# Interface mutations in a minibinder against a Cys-tRNA deacylase

Target, the Cys-tRNA(Pro)/Cys-tRNA(Cys) deacylase from Mycobacteriales: MSARTRAIAAAKSVEHAVLEYTASQDHFGEHSVAELGADPRGTLKTLVVSNTAQPREMALCCVPVAGHLSLKAAAKTLGWKKAQLAEPKKAEHATGYIVGGISPLGTLQKLPVLIDASVTPFPTIIVSAGQRGLSLELSPKDLAALAGAKFAEISTD

Starting minibinder, 66 residues: MSRSLERFLRRLFRFFGFREAIARRFLSFLRSQSEPVSVEVVEEGNSLRVEVSRDGRLLFEIRKRR

Co-folded model of the target and the binder:
């Protein structure tokens, strides 16, 4: 009983699947969808944002690979005046993951997590499991509970 | 993938109560494999884990805890 990543270990208490696919340097989200045969509206990318006024204050935003993160909507939900994408090295230090494989589960620092509300009707959704080429599939309710996340309208097409 | 293995897995997933979406993705993955794979079913206490591998490499895994 070994967990390959902290994200997978965090998911042990709920029904989930771990999916491994060949990693690529092209489009992280698009490659994952093609390899897994997954719906891009139910496959999430996890982005780290920081408060522009206090860049050490960070949060995780999970949005469909089919869409784009709205920094304005994320800031509003978080109670920040303005948000920006976090600097990659700071995001990696806070989460303990490498960019391109960041999971909302099992991060080293406890960060607020937002999940785009569009995914709530899906029976299961897909997120990174903490390595490129490694994904978790689980229900949106279970993901939110495990991550301590809120659902919010933070994505645009 | 053999038809008898697929029928066995369908029964197993129903008995353990896996979500239909998880079960369907697992079976679809098995059907999509053009080369042989190994399927291993492991019961660990109150958890069921089903693994698909090829040449020692884990390709797909599902897990449910009771």
């Amino acid at each position: 009983m070994s967990a390959r990543t902290r994200a997978i270990a965090a998911a042990k208490s709920v029904e989930h699947a771990v999916l491994e696919y060949t990693a690529s340097q092209d489009h992280f989200g698009e490659h994952s969808v093609a390899e897994l045969g997954a719906d891009p509206r139910g496959t999430l990318k996890t982005l780290v944002v920081s408060n522009t006024a206090q860049p050490r204050e960070m949060a995780l935003c999970c949005v469909p690979v089919a869409g784009h993160l709205s920094l304005k909507a994320a800031a509003k939900t978080l109670g920040w005046k303005k948000a920006q994408l976090a600097e990659p090295k700071k995001a990696e230090h806070a989460t303990g993951y490498i960019v391109g494989g960041i999971s909302p589960l099992g991060t080293l620092q406890k960060l607020p997590v937002l999940i785009d509300a569009s995914v709530t009707p899906f029976p299961t959704i897909i997120v990174s499991a903490g390595q490129r080429g490694l994904s978790l599939e689980l229900s949106p309710k279970d993901l939110a509970a495990l991550a301590g996340a809120k659902f919010a309208e933070i994505s645009t097409d | 993938m053999s038809r008898s293995l697929e029928r066995f897995l369908r029964r197993l997933f129903r008995f353990f109560g896996f979500r239909e979406a998880i079960a369907r993705r697992f079976l679809s993955f098995l059907r999509s494999q053009s080369e042989p794979v190994s399927v291993e079913v492991v019961e660990e206490g109150n958890s069921l884990r089903v693994e698909v591998s090829r040449d020692g490499r884990l390709l797909f895994e599902i897990r449910k805890r009771r």

The site centred on a target strand, H16 to E20, and the preceding loop residue E15. Nearby lay target L36 to A38, P123, T124, E137, S139 and D142, giving a surface that mixed acidic, polar and nonpolar groups. All structures and rankings were computed predictions of the interface, and none was tested experimentally.

Each candidate was made from the template, meaning the best design so far, and compared with it. The first template was the starting design, which could not be placed reliably on the target.

## 1. E61→M

The mutation E61→M, in binder strand 3, ranked lower than the template. It exchanged a negative charge for a flexible nonpolar side chain, but neither design had a dependable position on the target, so no contact explained the loss.

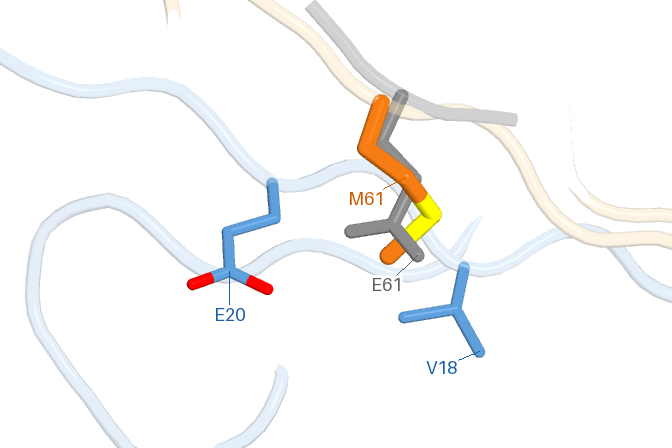
E61→M near target V18 and E20, with the old binder laid onto the new pose, the old side chain in gray, the new one in orange and target residues in blue. Each close-up shows one of several predicted models, with close polar atoms joined by dashes; a bond that most other predictions lack is treated as absent in the text.

## 2. R25→M, E44→V and F60→M

Combining R25→M in binder helix 2, E44→V in strand 1 and F60→M in strand 3 gave a predicted loss. The candidate shed two charged side chains and an aromatic ring. Its placement remained uncertain, and the effects could not be separated.

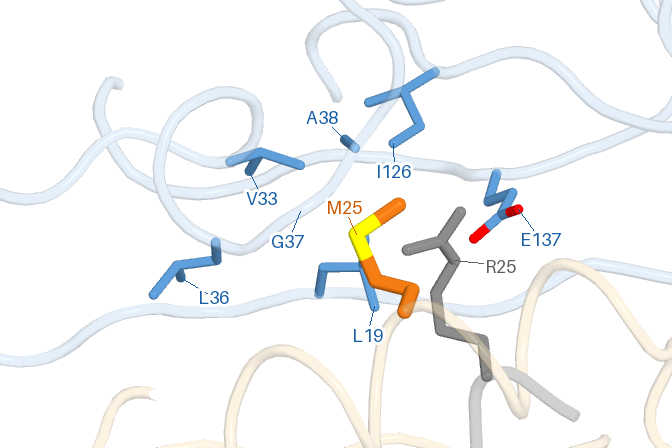
R25→M among target L19, L36, G37, A38 and E137.

## 3. E44→Q

With E44→Q in binder strand 1, the ranking was essentially unchanged. Glutamine removed the charge while preserving size and polarity. No clear binding mode emerged, and the starting design remained the template.

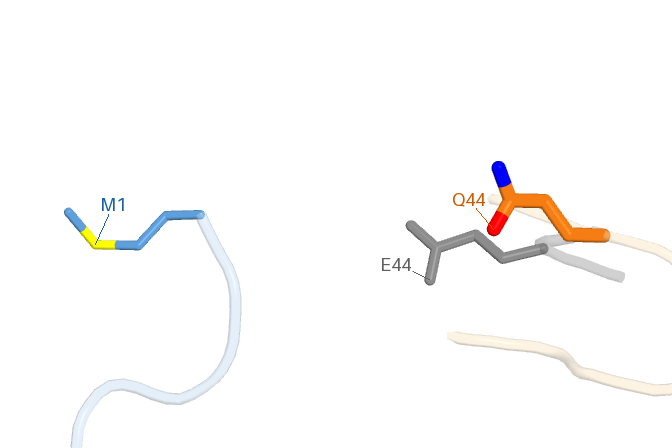
E44→Q with target M1.

## 4. F18→Y

Predicted affinity fell with F18→Y, in a binder loop. The mutation added only a hydroxyl to the ring, and without a trustworthy complex for either design, its cost went unexplained.

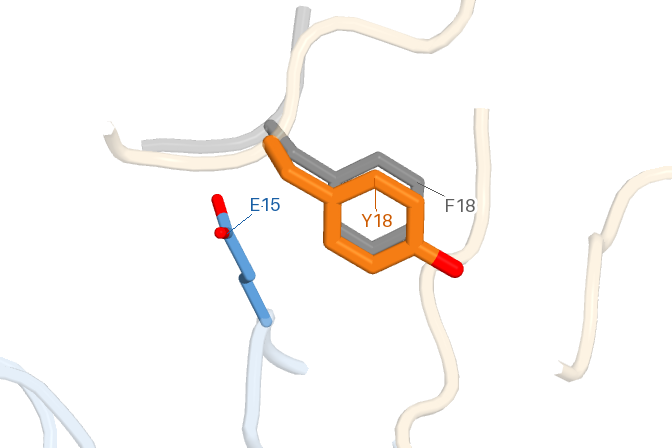
F18→Y beside target E15.

## 5. A21→L

A21→L, in binder helix 2, was predicted to weaken binding. Leucine put a bulkier, branched group in place of a methyl, but the binder's position was still too uncertain to show what it met.

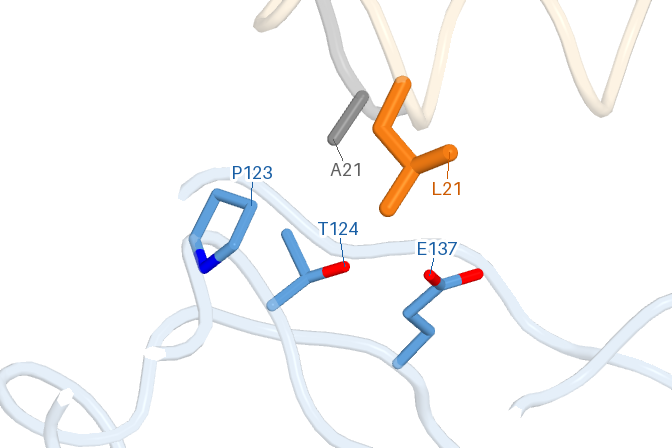
A21→L near target P123, T124 and E137.

## 6. L58→Y

The candidate carrying L58→Y in binder strand 3 ranked about level with the template. Trading an aliphatic side chain for an aromatic one did not settle the binder on the target, and the mutation was dropped.

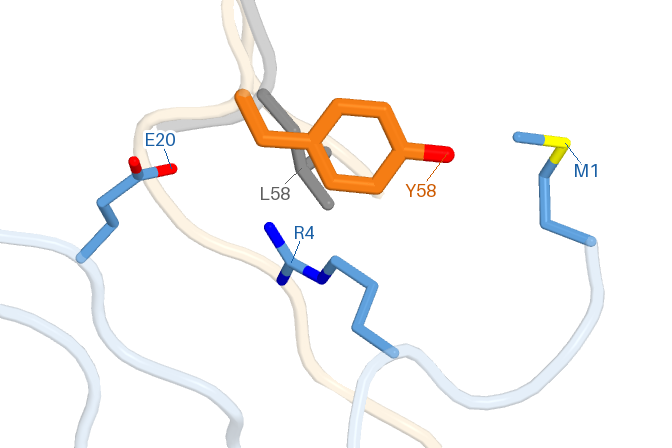
L58→Y with target M1, R4 and E20.

## 7. I62→V

I62→V, in binder strand 3, produced a predicted gain and was carried forward. For the first time the binder took a well-defined position, with V62 resting against target A17. Valine keeps the strand-friendly branching of isoleucine with one carbon fewer, which may have let the binder strand fit closer to the target's.

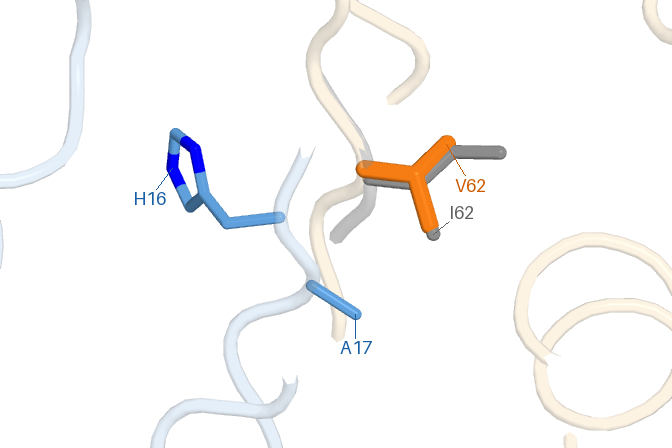
I62→V next to target H16 and A17.

## 8. K64→N

On this new template, K64→N in binder strand 3 ranked lower. K64 had lain against target E15, and with asparagine the binder's placement became unreliable again. A long, positive side chain probably suited this acidic neighbour better than a short, neutral one, although no salt bridge had been modelled there.

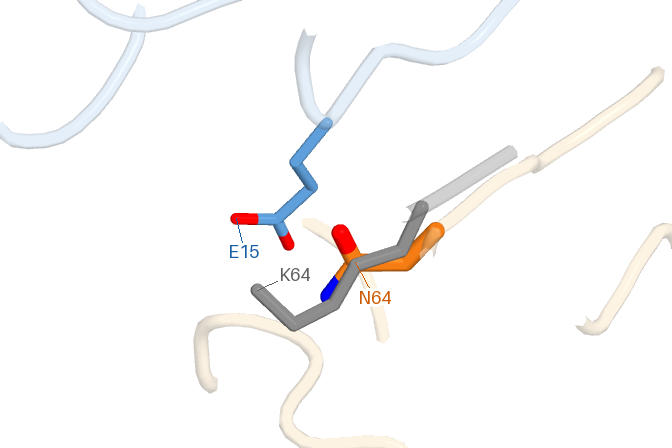
K64→N beside target E15.

## 9. R19→Q

A predicted loss followed R19→Q, in a binder loop. R19 had leaned on target E15, forming a salt bridge through its side chain and a hydrogen bond through its backbone. The candidate had no dependable binding mode. Glutamine could in principle keep the backbone bond, so the missing charge was a likely cause.

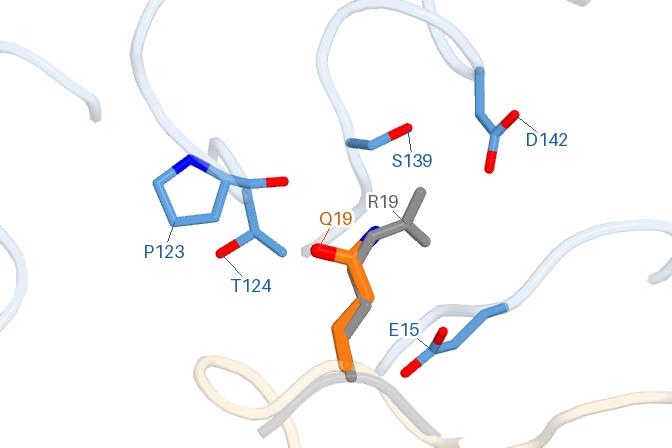
R19→Q with target E15, S139 and D142.

## 10. I22→L

Predicted affinity rose sharply with I22→L in binder helix 2, and this candidate became the template. I22 had touched target E15, H16 and T124. Leucine kept those contacts and also reached target A17 and E137, while binder R25 lost contact with target L19. The two side chains are isomers, so the gain probably came from shape: leucine branches farther from the backbone and appeared to fit this patch more fully. Its greater preference for helices may also have helped.

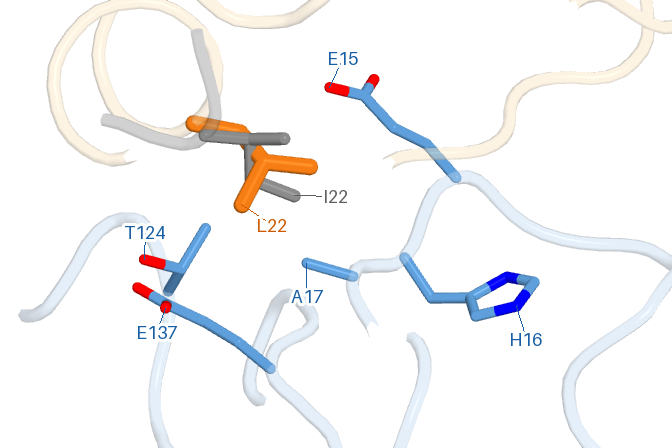
I22→L among target E15, H16, A17, T124 and E137.

## 11. R19→F, R25→Y and L58→P

Together, R19→F in the binder loop, R25→Y in helix 2 and L58→P in strand 3 ranked far lower. In the template, R19 formed salt bridges with target E15 and D142 and a hydrogen bond to S139. Binder R25 paired with target E137 and bonded to the backbone of L36, whereas binder L58 only grazed target R4, V18 and E20.

The candidate could not be positioned reliably. Aromatic rings cannot replace charge pairs, and proline tends to disrupt strands, so any of the mutations could have contributed.

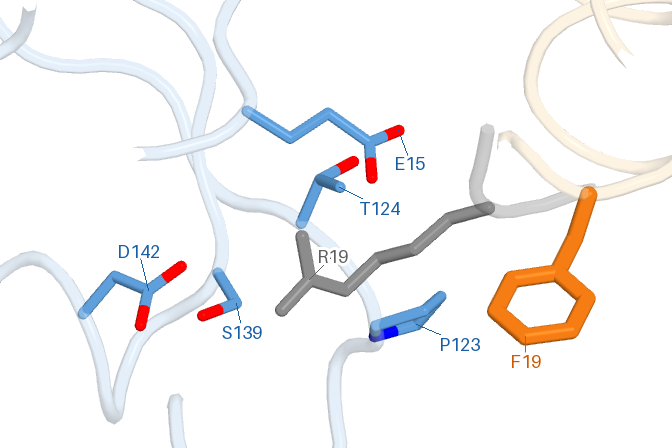
R19→F near target E15, S139 and D142, with the candidate laid onto the template's pose.

## 12. A21→T

A21→T, in binder helix 2, ranked lower. Threonine kept alanine's contact with target P123 and added a hydrogen bond to T124, but its neighbours' contacts shifted. Binder R19 lost its bond to target S139, binder L22 left target A17, and binder R25 exchanged packing against target E137 for L19 and A38. The new bond apparently did not repay the cost of fitting a larger side chain, and one less suited to a helix.

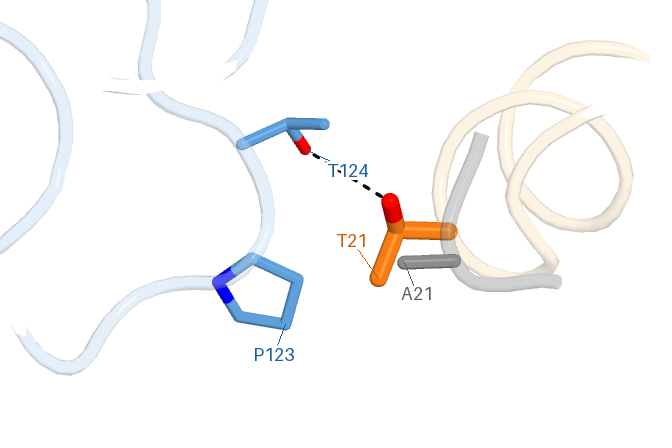
A21→T beside target P123 and T124.

## 13. L22→W

L22→W, in binder helix 2, was predicted to weaken binding greatly. Leucine had nestled among target E15, H16, A17, T124 and E137, whereas tryptophan left the complex poorly defined. Its rigid double ring was probably too large for a space that distinguished even leucine from isoleucine.

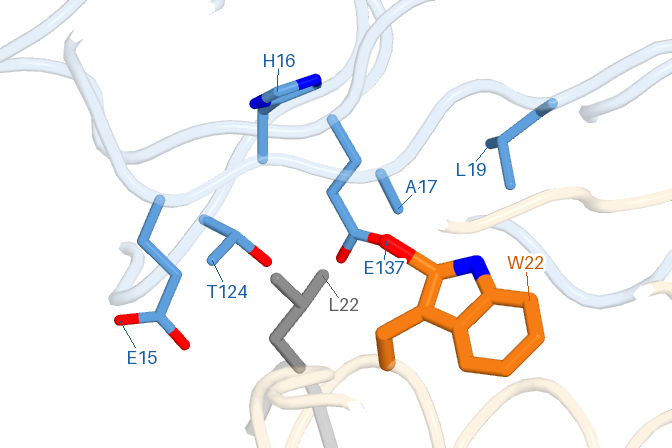
L22→W among target E15, H16, A17, L19, T124 and E137.

## 14. R19→Y, L22→K and L59→I

A large predicted loss came with R19→Y in the binder loop, L22→K in helix 2 and L59→I in strand 3. No reliable binding mode remained. Tyrosine removed the charge that had paired with target E15 and D142, and lysine put a charge where leucine had fitted closely. Binder L59 had bonded to target E20 through the two backbones, which isoleucine could in principle still do. The individual costs were not resolved.

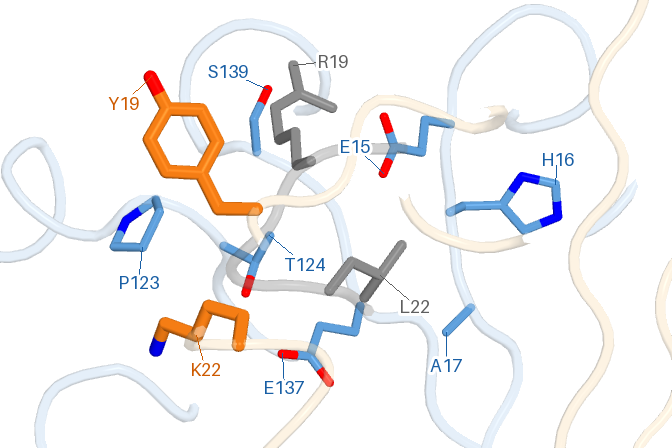
L22→K and R19→Y near target E15, H16, T124, E137 and S139, with the candidate laid onto the template's pose.

## 15. R19→V

Predicted affinity fell steeply with R19→V alone, in the binder loop. Arginine had engaged target E15, S139 and D142, and without it the binder's position became uncertain. Valine is short and uncharged. Along with the glutamine result, this suggested that the position needed both reach and positive charge.

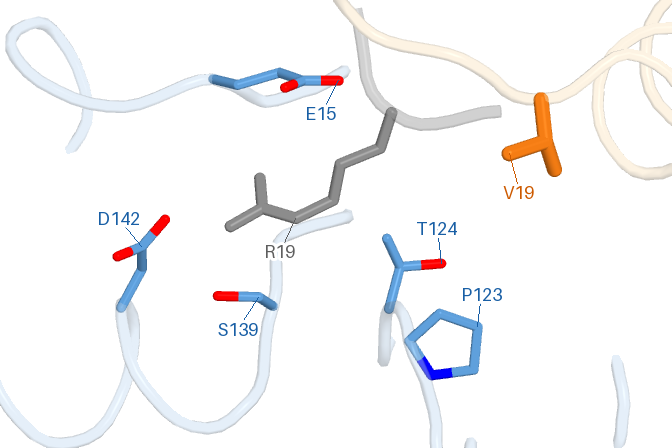
R19→V near target E15, S139 and D142, with the candidate laid onto the template's pose.

## 16. R57→F

The candidate with R57→F in binder strand 3 ranked far lower. R57 had lain along target E20 in a salt bridge, while phenylalanine made no lasting contact with the target. Binder L22 also left target A17, and binder R25 gained contact with target A38. Loss of the charge pair was the simplest explanation.

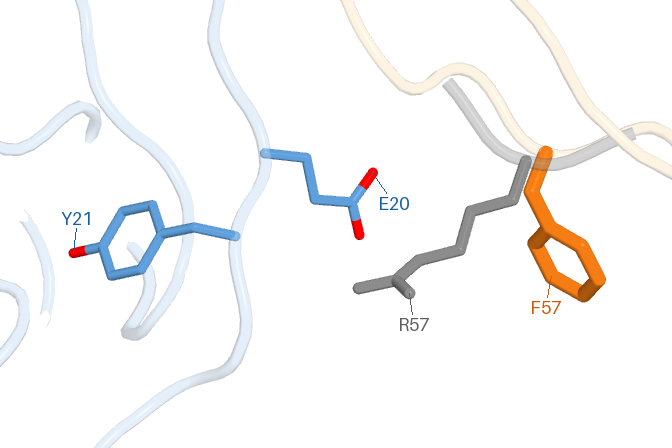
R57→F with target E20 and Y21.

## 17. A21→Y

A21→Y, in binder helix 2, caused a large predicted loss. Tyrosine touched target T124 as well as P123, but binder L22 lost its own contact with T124. The ring may have crowded out a more valuable neighbour. As with leucine and threonine, enlarging this side chain was unfavorable.

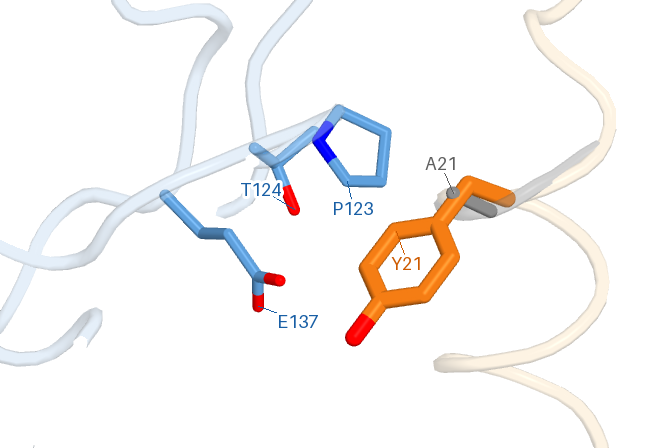
A21→Y near target P123, T124 and E137.

## 18. L12→Y, F60→R and E61→M

L12→Y in binder helix 1, with F60→R and E61→M in strand 3, was predicted to strengthen binding, and all three entered the template. Binder position 12 made no persistent target contact before or after. F60 had touched target A17 and L19, whereas arginine kept only L19 and added a hydrogen bond to the backbone of target E20. M61 retained the backbone pairing with target V18 and also packed against it.

Elsewhere, binder R25 regained target L19, while binder R19, A21 and L22 lost contacts with target S139, P123 and A17, respectively. A more positive strand may have suited the acidic site, but no single mutation could be credited. E61→M alone had ranked lower in candidate 1, on a different template.

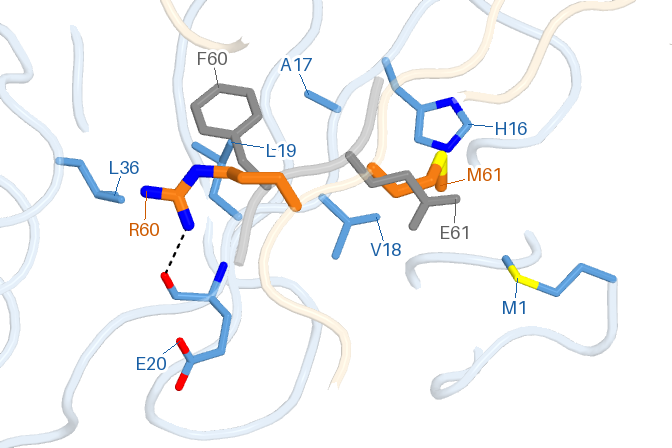
F60→R and E61→M along target H16, A17, V18, L19 and E20.

## 19. S34→R

S34→R, in a binder loop, ranked higher and was retained. Neither serine nor arginine held a stable contact with the target. Binder A21 gained contact with target T124, and binder F18 lost contact with target E15. These shifts did not clearly explain the gain, although added positive charge may have complemented the acidic site from a distance.

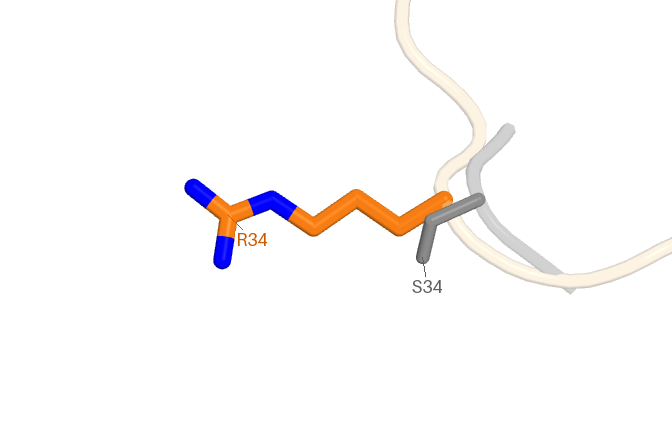
S34→R, with no target residue close enough to be drawn.

## Final design and target preferences

Candidate 19 was the best design overall and ranked far higher than the start, with a confidently predicted interface. It carried L12→Y, I22→L, S34→R, F60→R, E61→M and I62→V.

Final sequence: MSRSLERFLRRYFRFFGFREALARRFLSFLRSQREPVSVEVVEEGNSLRVEVSRDGRLLRMVRKRR

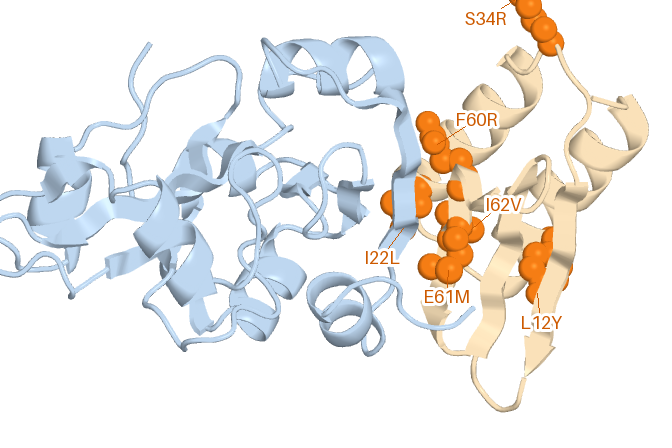
The final complex, with the target in pale blue, the binder in pale orange and the side chains that differ from the start as orange spheres.

The predictions favored a binder strand paired with the target strand. Binder L59, M61 and R63 made backbone hydrogen bonds with target E20, V18 and H16, respectively, although R63 also lay near the like charge of target K12. Along this binder strand, valine was preferred to isoleucine at position 62, against target A17, and lysine to asparagine at position 64, against target E15. Binder R60 and M61 added contacts but were favored only as part of a combination.

The models also favored long, positive side chains opposite the target's acids: binder R19 at target E15, binder R57 at target E20 and binder R25 at target E137. Single mutations supported the first two, whereas R25, which also bonded to the backbone of target L36 and G37, was never changed alone. In binder helix 2, the preferred residues were leucine at position 22, against target E15, H16, T124 and E137, and a small alanine at position 21.

The predictions argued against replacing the interface arginines with neutral residues, enlarging position 21 or placing a bulky ring at position 22. Lysine at 22 and proline in strand 3 were also suspect, though tried only in combinations.